Scientist: The target is an ArsR family transcriptional regulator from Archaea, and the binder is a minibinder of 78 residues.
Target sequence: MKVFKCLHQSNIMDMCSVEDTELEVADVEEFLKIFRLLSNPIRLKIALLIKNKERCVCELERALKIDQTLVSHHLRSFKEIDAVNERRAGKWRYYKLKDENLKKVLSII
Starting binder sequence: SDDEEEIERQIRIFLALFIIFGDRYGPGLAKEFGIERIRRALRKIIRDEGLSPDEASELFAEFFTAILRAYRRRRRNS

Modelled complex:
């Protein structure tokens, strides 16, 4: 409840105090998924690296200087919200962003 | 500090998301509420309350929801 108290104190109240339950739940959920994804600094770096270029796990390991297990863990977060395309070529797996809202966010931060 | 840099990054991400998702509810939502006004308010709240990055992320979720509710109310009444 700190947030509502803070909003009252910041003069944003005429923007915030509404008893309206007709908000678009899906849009709020999508907003939160992308925000939580990018709030981790490693995932933000991954997102920037694969925004416009397909990259394999080994390239991400090298660029981020973290091991493959941690890279794969973070890539799972992208897959869980359907934010990436995954392509297999032999033993290599390649990733590129596909979520357009995510790409737009990365272009203006 | 590292926490301050993290929070500033989170604010930048939030504002970008607010612009992109806000436009679904009407062109100029971000302009109507004032992005810099929102940025200053968020910084003030986080600083005054001493919020950690994890606590700030909960603030952003609640704040976005509250703004959408207020915006829809204004649009319905106009």
């Amino acid at each position: 409840m700190k947030v509502f108290k803070c909003l009252h104190q910041s003069n944003i109240m005429d923007m915030c105090s509404v008893e309206d339950t007709e908000l678009e739940v899906a849009d709020v959920e999508e907003f939160l998924k992308i925000f939580r994804l990018l709030s981790n600094p490693i995932r933000l770096k991954i997102a920037l690296l694969i925004k416009n270029k397909e990259r394999c796990v080994c390239e991400l390991e090298r660029a981020l200087k973290i091991d493959q297990t941690l890279v794969s863990h973070h890539l799972r977060s992208f897959k869980e919200i359907d934010a990436v395309n995954e392509r297999r070529a032999g033993k290599w797996r390649y990733y590129k962003l596909k979520d357009e809202n995510l790409k737009k966010v990365l272009s203006i931060i | 500090s590292d926490d301050e840099e993290e929070i500033e990054r989170q604010i930048r991400i939030f504002l970008a998301l607010f612009i992109i998702f806000g436009d679904r509810y009407g062109p100029g939502l971000a302009k109507e509420f004032g992005i810099e006004r929102i940025r200053r308010a968020l910084r003030k709240i986080i600083r005054d309350e001493g919020l950690s990055p994890d606590e700030a992320s909960e603030l952003f979720a609640e704040f976005f929801t509250a703004i959408l509710r207020a915006y829809r109310r204004r649009r319905r009444n106009s």
Structures and effects alike are computed here: each effect reflects how a structure prediction model scores the interface, and no experiment has confirmed any of it. The first mutant carries T65V, in the binder's helix 4. How does it do?

Colleague: It ranks higher than the starting design, so T65V is carried forward. T65 packs against the target's L23, while V65 makes only light contact with the target's L23 and V28. Valine is nonpolar, which may suit those two neighbours better than threonine's hydroxyl. The direct contact is no larger, though, so it doesn't fully explain the gain. Elsewhere, the binder's R24 gains a hydrogen bond to the target's N101, and I45 now packs on L7, while I20 lets go of N101 and S57 of F35.

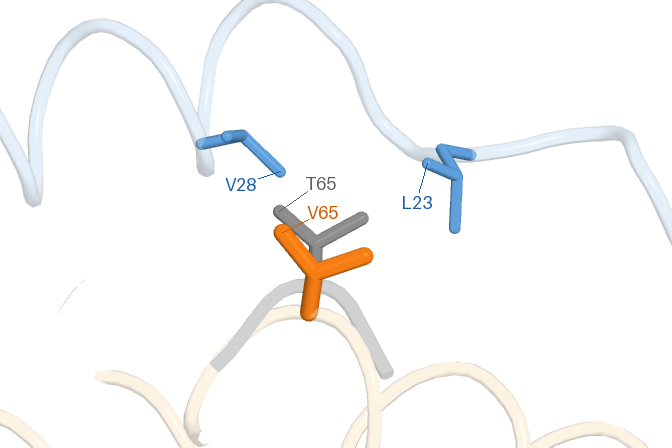
Close-up of T65V, with the old side chain in gray, the new one in orange and the target's L23 and V28 in blue. These views use one predicted model apiece and draw its polar contacts as dashes; the text counts only contacts that most of the models share.

Scientist: On top of V65, take four mutations together: A16G and L17A in helix 1, F33L in helix 2 and F60V in helix 4. What happens?

Colleague: This mutant is expected to be a far weaker binder, and the current lead stays as it is. Before the change, A16 packs on the target's I108, L17 on F31, I34, F35 and V105, and F60 on F35, with F33 lightly touching I12. Afterwards the model finds no binding arrangement it trusts, so there are no new contacts to read. All four mutations trim nonpolar side chains, and losing that much greasy surface at once may be the problem. Which of them matters most can't be told from this set.

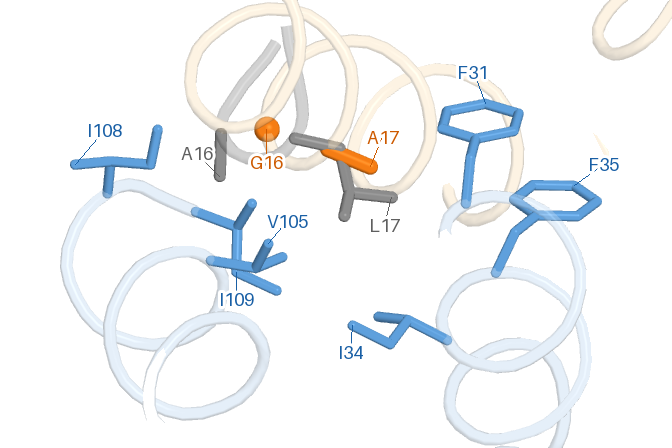
Close-up of L17A and A16G, with the target's F31, I34, F35, V105, I108 and I109 drawn.

Scientist: What about F64W, a single mutation in helix 4?

Colleague: Predicted binding is about level with the current lead, so F64 stays. Phenylalanine packs on the target's F31, and tryptophan does the same. Both are large, aromatic and mostly nonpolar, which probably explains why the swap matters so little.

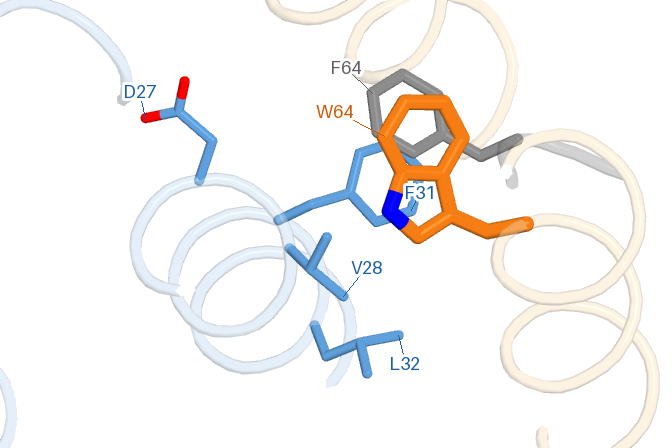
Close-up of F64W, with the target's D27, V28, F31 and L32 drawn.

Scientist: Now A61E in helix 4, together with S78Q in the loop at the end of the chain.

Colleague: The pair is predicted to boost binding, and both mutations join the current lead. A61 only grazes the target's L32. E61 packs on L32, F35 and R36 and forms a salt bridge with R36, a natural match of negative to positive charge. Residue 78 has no steady contact with the target either way, so E61 offers the more visible reason, though the two aren't tested apart. Around them, the binder's R37 now packs on I12 and F64 reaches V28, while R72 trades its packing on L23 for a salt bridge with D27.

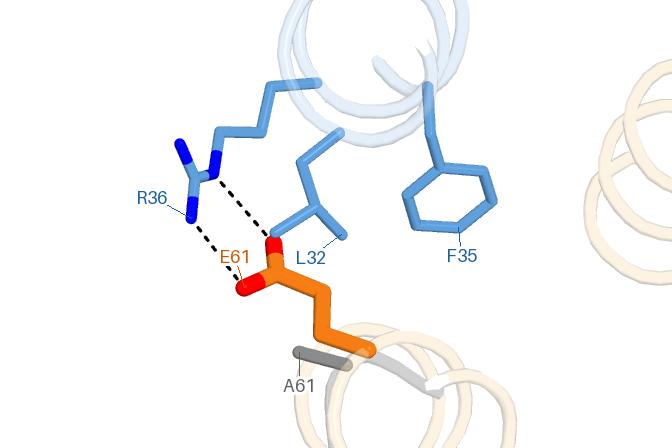
Close-up of A61E, with the target's L32, F35 and R36 drawn.

Scientist: Suppose position 61 changes again, to threonine, alongside three others: R12E in helix 1, E49V in helix 3, and E61T and I67F in helix 4.

Colleague: That mutant ranks far lower, and none of the four is kept. T61 still packs on the target's L32 but gives up F35, R36 and the salt bridge, since threonine has no charge to offer R36. The other sites look less dramatic. Residue 12 lightly touches I109 before and after, V49 packs on K2 and C6 where E49 only brushed C6, and F67 loses a faint contact with M13. The binder's F21 also lets go of I34 and N101. The loss of charge at 61 is a plausible contributor, but the blame can't be divided among four mutations.

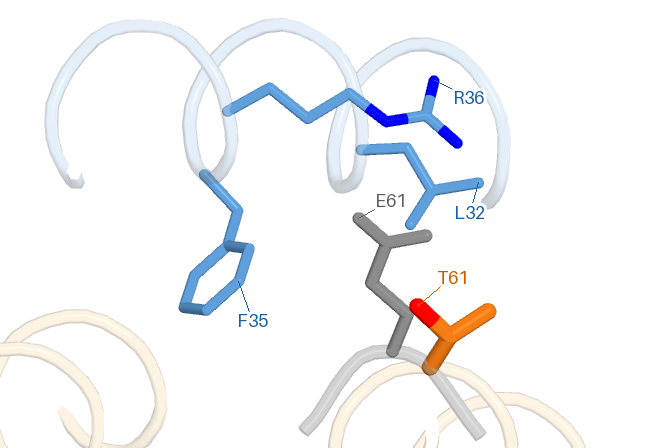
Close-up of E61T, with the target's L32, F35 and R36 drawn.

Scientist: Here is another group: I13V, L17A and I20V in helix 1, with S57V in helix 4. How does this mutant compare?

Colleague: It is expected to be a stronger binder, and all four mutations are carried forward. V13 keeps the contacts of I13 with the target's F35, L38 and I109. A17 holds F31 and V105 but drops I34 and F35, and V20 holds K104 and V105 but drops I108. V57 touches F35 and S39 as lightly as S57 did. Meanwhile the binder's A16 picks up V105 and I109, and F33 picks up M15, though R37 loses I12. All the new side chains are nonpolar, so they still suit this greasy surface, perhaps with less crowding. L17A also appeared in the failed group of four, so in this setting, at least, it is tolerated.

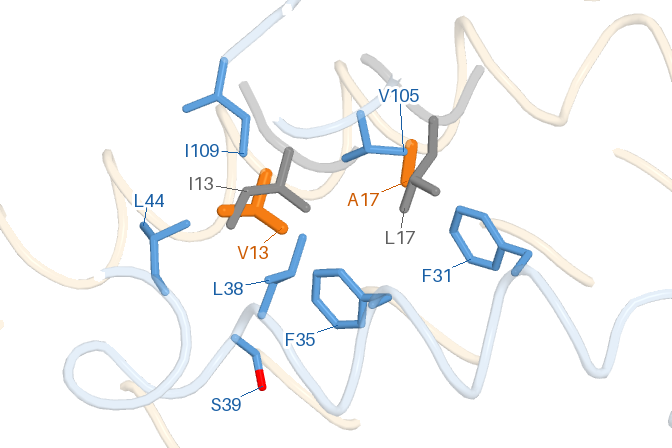
Close-up of I13V and L17A, with the target's F31, F35, L38, S39, L44, V105 and I109 drawn.

Scientist: And F60M, on its own in helix 4?

Colleague: F60M ranks higher, and M60 becomes part of the current lead. Both side chains pack on the target's F35. Methionine is nonpolar like phenylalanine, so it keeps that partner content without needing an aromatic ring. The change also comes with new contacts nearby: the binder's V57 now packs on F35, and R73 forms a salt bridge with D20. In exchange, F33 and A70 both lose M15.

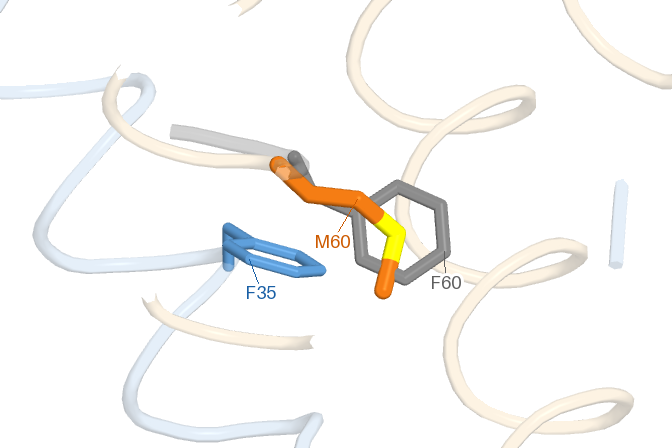
Close-up of F60M, with the target's F35 drawn.

Scientist: Back to position 61. Does E61D change anything?

Colleague: Hardly: the mutant is expected to bind about as well, and E61 is retained. D61 packs on the same target residues, L32, F35 and R36, and keeps the salt bridge with R36. The two acids carry the same charge and differ only slightly in length, which fits the flat result. The one loss is distant, where the binder's E6 no longer packs on P41.

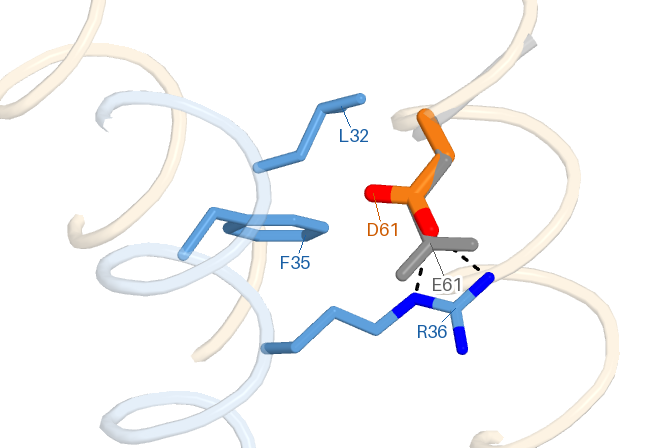
Close-up of E61D, with the target's L32, F35 and R36 drawn.

Scientist: R12I replaces a charged side chain with a nonpolar one in helix 1. What is the prediction?

Colleague: No real difference from the current lead, so R12 stays. R12 only skims the target's I109, whereas I12 packs on it, a sensible pairing of two nonpolar side chains. The binder's Q10 also gains S39, and V13 gains L44. Against that, R73 loses its salt bridge with D20, which may offset the improvement.

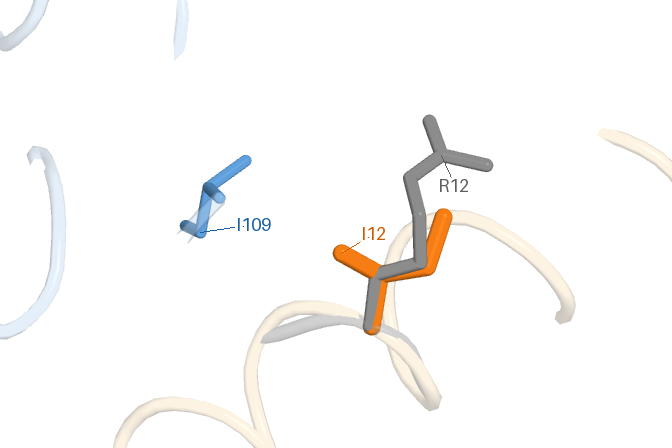
Close-up of R12I, with the target's I109 drawn.

Scientist: Next, I38L in helix 3 with R72H in helix 4.

Colleague: This pair leaves predicted binding roughly unchanged, and neither mutation is adopted. Residue 38 has a slight contact either way, with the target's S10 as isoleucine and I12 as leucine. At position 72 the change is larger: R72 packs on L23 and pairs with D27, while H72 has no steady contact at all. Losing a salt bridge might be expected to cost something, and the contacts don't show why it doesn't.

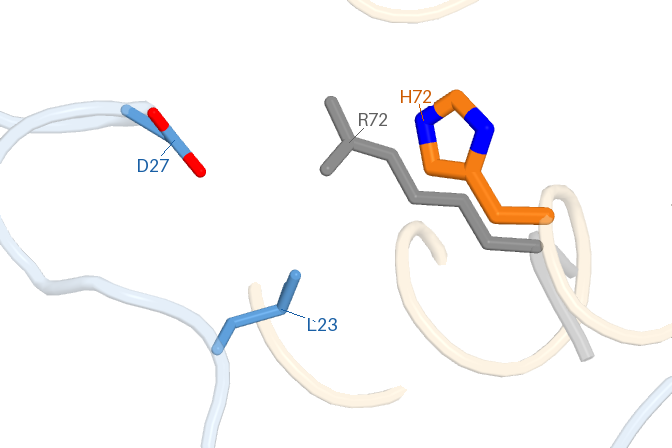
Close-up of R72H, with the target's L23 and D27 drawn.

Scientist: What if position 72 becomes proline, in a mutant with F18E in helix 1, E49K in helix 3, and R72P and R73K in helix 4?

Colleague: That one is expected to be a weaker binder, and the current lead stands. The binder settles in a shifted position on the target. K49 loses E49's packing on K2 and its salt bridge with K5, leaving a light touch on C6; a positive charge facing two target lysines is an unfavourable match. P72 and K73 have no steady contacts, so the salt bridges to D27 and D20 are gone. E18 touches F31 as faintly as F18 did. With four mutations and a moved binder, no single cause can be named.

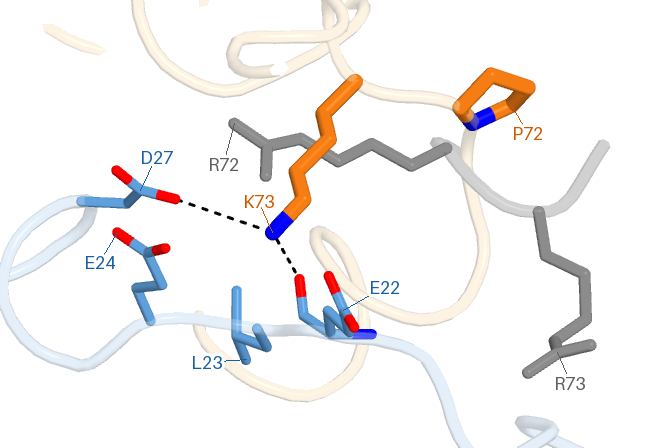
Close-up of R73K and R72P, with the old binder laid onto the new pose and the target's E22, L23, E24 and D27 drawn.

Scientist: Consider a mutant that adds bulk in places: V20A in helix 1, A41F in helix 3, and E61F and R69I in helix 4.

Colleague: It ranks lower, so none of these is kept. A20 still packs on the target's K104 and V105, and its backbone hydrogen-bonds to K104. F41 exchanges A41's contacts with Q9 and S10 for a broader set: C6, L7, S10 and I12. F61 packs on L32 and R36 but loses F35 and the salt bridge, as an uncharged ring must. I69 moves from L23 to V18. More packing at 41 evidently doesn't rescue the mutant. The missing charge at 61 may contribute, but the mutations aren't separated.

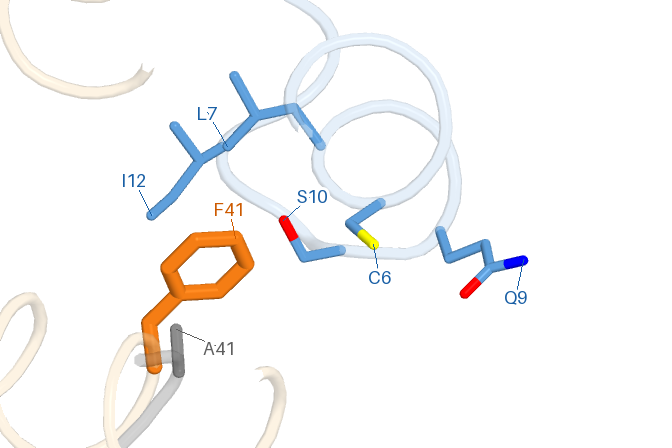
Close-up of A41F, with the target's C6, L7, Q9, S10 and I12 drawn.

Scientist: And F21H in helix 1 with F33A in helix 2?

Colleague: Together they are predicted to diminish binding, and both phenylalanines stay. F21 packs on the target's E30, F31, I34 and N101; H21 keeps only N101. F33 packs on I12, and A33 has no steady contact. Histidine is more polar than phenylalanine and so a poorer partner for F31 and I34, while alanine is simply small. Either loss could matter. The binder's R73 also gives up its salt bridge with D20.

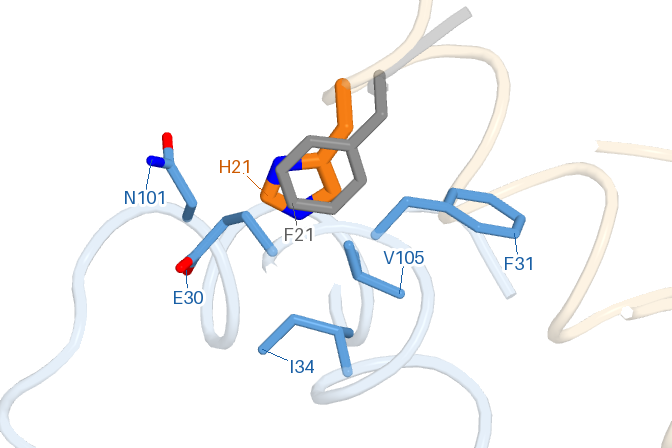
Close-up of F21H, with the target's E30, F31, I34, N101 and V105 drawn.

Scientist: Two neighbours in helix 4, then: V65A and A66P.

Colleague: This mutant is expected to be a much weaker binder, and the current lead is unchanged. A65 makes the same light contacts with the target's L23 and V28 as V65. P66 packs on C16 instead of L7. Proline generally fits poorly inside a helix, which is a likely reason for trouble, though the pair isn't split. Some polar contacts even appear, with the binder's R24 and Y25 both engaging D27, yet they don't make up for it.

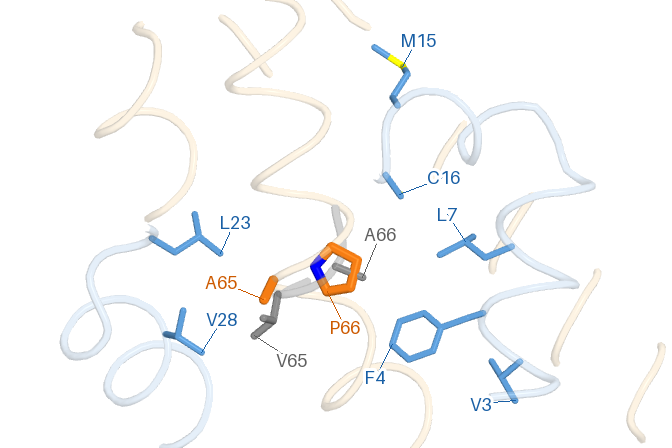
Close-up of A66P and V65A, with the target's V3, F4, L7, M15, C16, L23 and V28 drawn.

Scientist: How does E49D fare, in helix 3?

Colleague: About even with the current lead, so E49 remains. D49 keeps the salt bridge with the target's K5 but no longer packs on K2. Retaining the negative charge seems to be enough here.

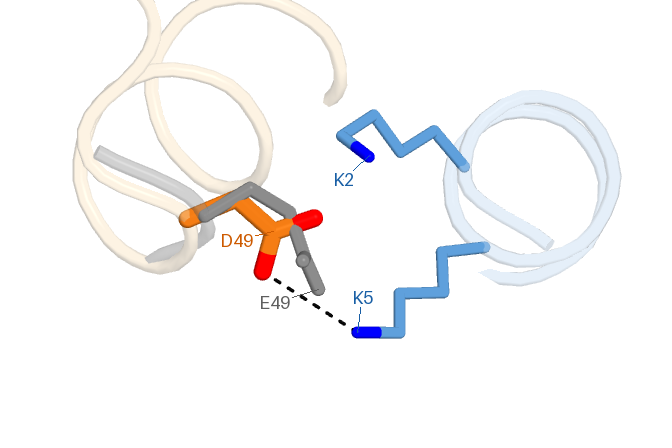
Close-up of E49D, with the target's K2 and K5 drawn.

Scientist: Position 66 again, this time as A66V.

Colleague: Predicted binding barely moves, and A66 is kept. V66 still packs on the target's L7 and adds V3, while the binder's A70 and R74 both gain M15. A slightly larger nonpolar side chain is accepted at this spot, but the extra contacts bring no clear benefit.

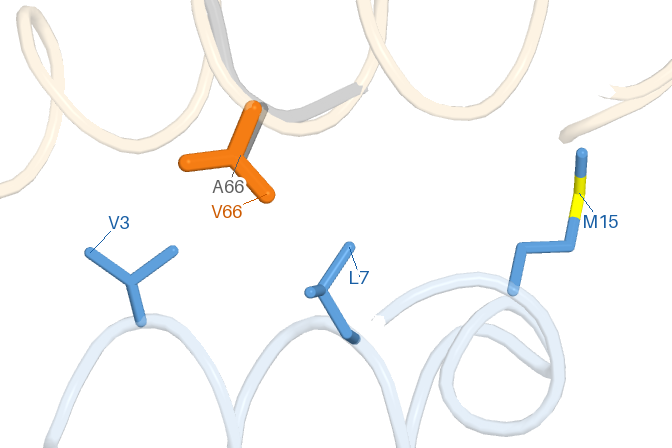
Close-up of A66V, with the target's V3, L7 and M15 drawn.

Scientist: What does A16R do, in helix 1?

Colleague: It ranks lower, and A16 stays. A16 packs on the target's V105, I108 and I109; R16 keeps the first two and loses I109. A long, charged side chain is probably a poor fit for this nonpolar patch. The binder's A17 also loses V105, and R73 loses D20.

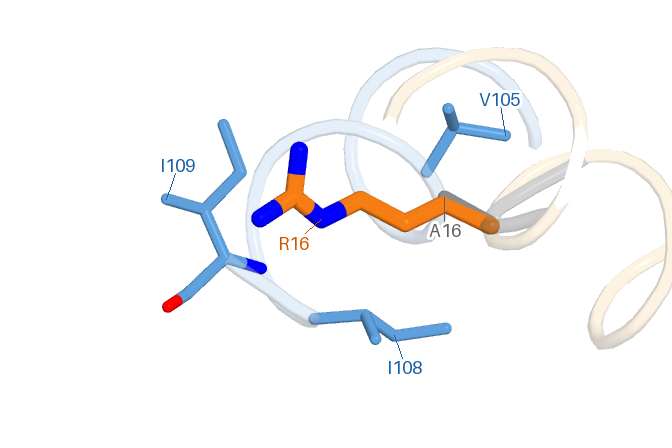
Close-up of A16R, with the target's V105, I108 and I109 drawn.

Scientist: Which design comes out best overall, then?

Colleague: The one reached with F60M. It carries T65V, A61E, S78Q, I13V, L17A, I20V, S57V and F60M, and it ranks far higher than the starting design in the predictions.
Best design sequence: SDDEEEIERQIRVFLAAFIVFGDRYGPGLAKEFGIERIRRALRKIIRDEGLSPDEAVELMEEFFVAILRAYRRRRRNQ

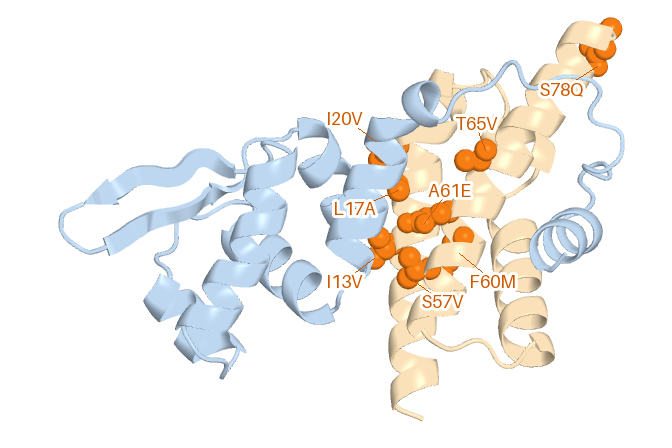
The whole final complex, with the target in pale blue, the binder in pale orange and the side chains that differ from the start shown as orange spheres.

Scientist: What does this target want from a binder?

Colleague: The predictions favor a nonpolar face on helix 1. Positions 13, 16, 17, 20 and 21 meet the target's F31, F35, L38, V105, I108 and I109. Small or medium nonpolar side chains serve at 13, 16, 17 and 20, and arginine at 16 is disfavored. Position 21 looks best left as phenylalanine, though histidine there was tried only alongside F33A.

Scientist: And helix 4?

Colleague: Nonpolar side chains again at 57, 60 and 64, against the target's F35, F31 and V28. Methionine beats phenylalanine at 60, and either large aromatic does at 64. Position 61 wants an acid for the target's R36: glutamate and aspartate rank alike, while threonine and phenylalanine appear only in weaker groups. Position 66 takes alanine or valine, and proline is best avoided.

Scientist: What about the charged positions at the edges?

Colleague: At 49, keep an acid facing the target's K2 and K5. Lysine and valine there both sit in weaker groups, so the case against them is suggestive only. Positions 12 and 72 seem more forgiving. The salt bridge from R73 to the target's D20 is lost in several weaker mutants but also in the neutral R12I, so its value remains open. In short, the predictions favor matching greasy with greasy and acid with base, and they warn that extra contacts alone don't guarantee a better rank.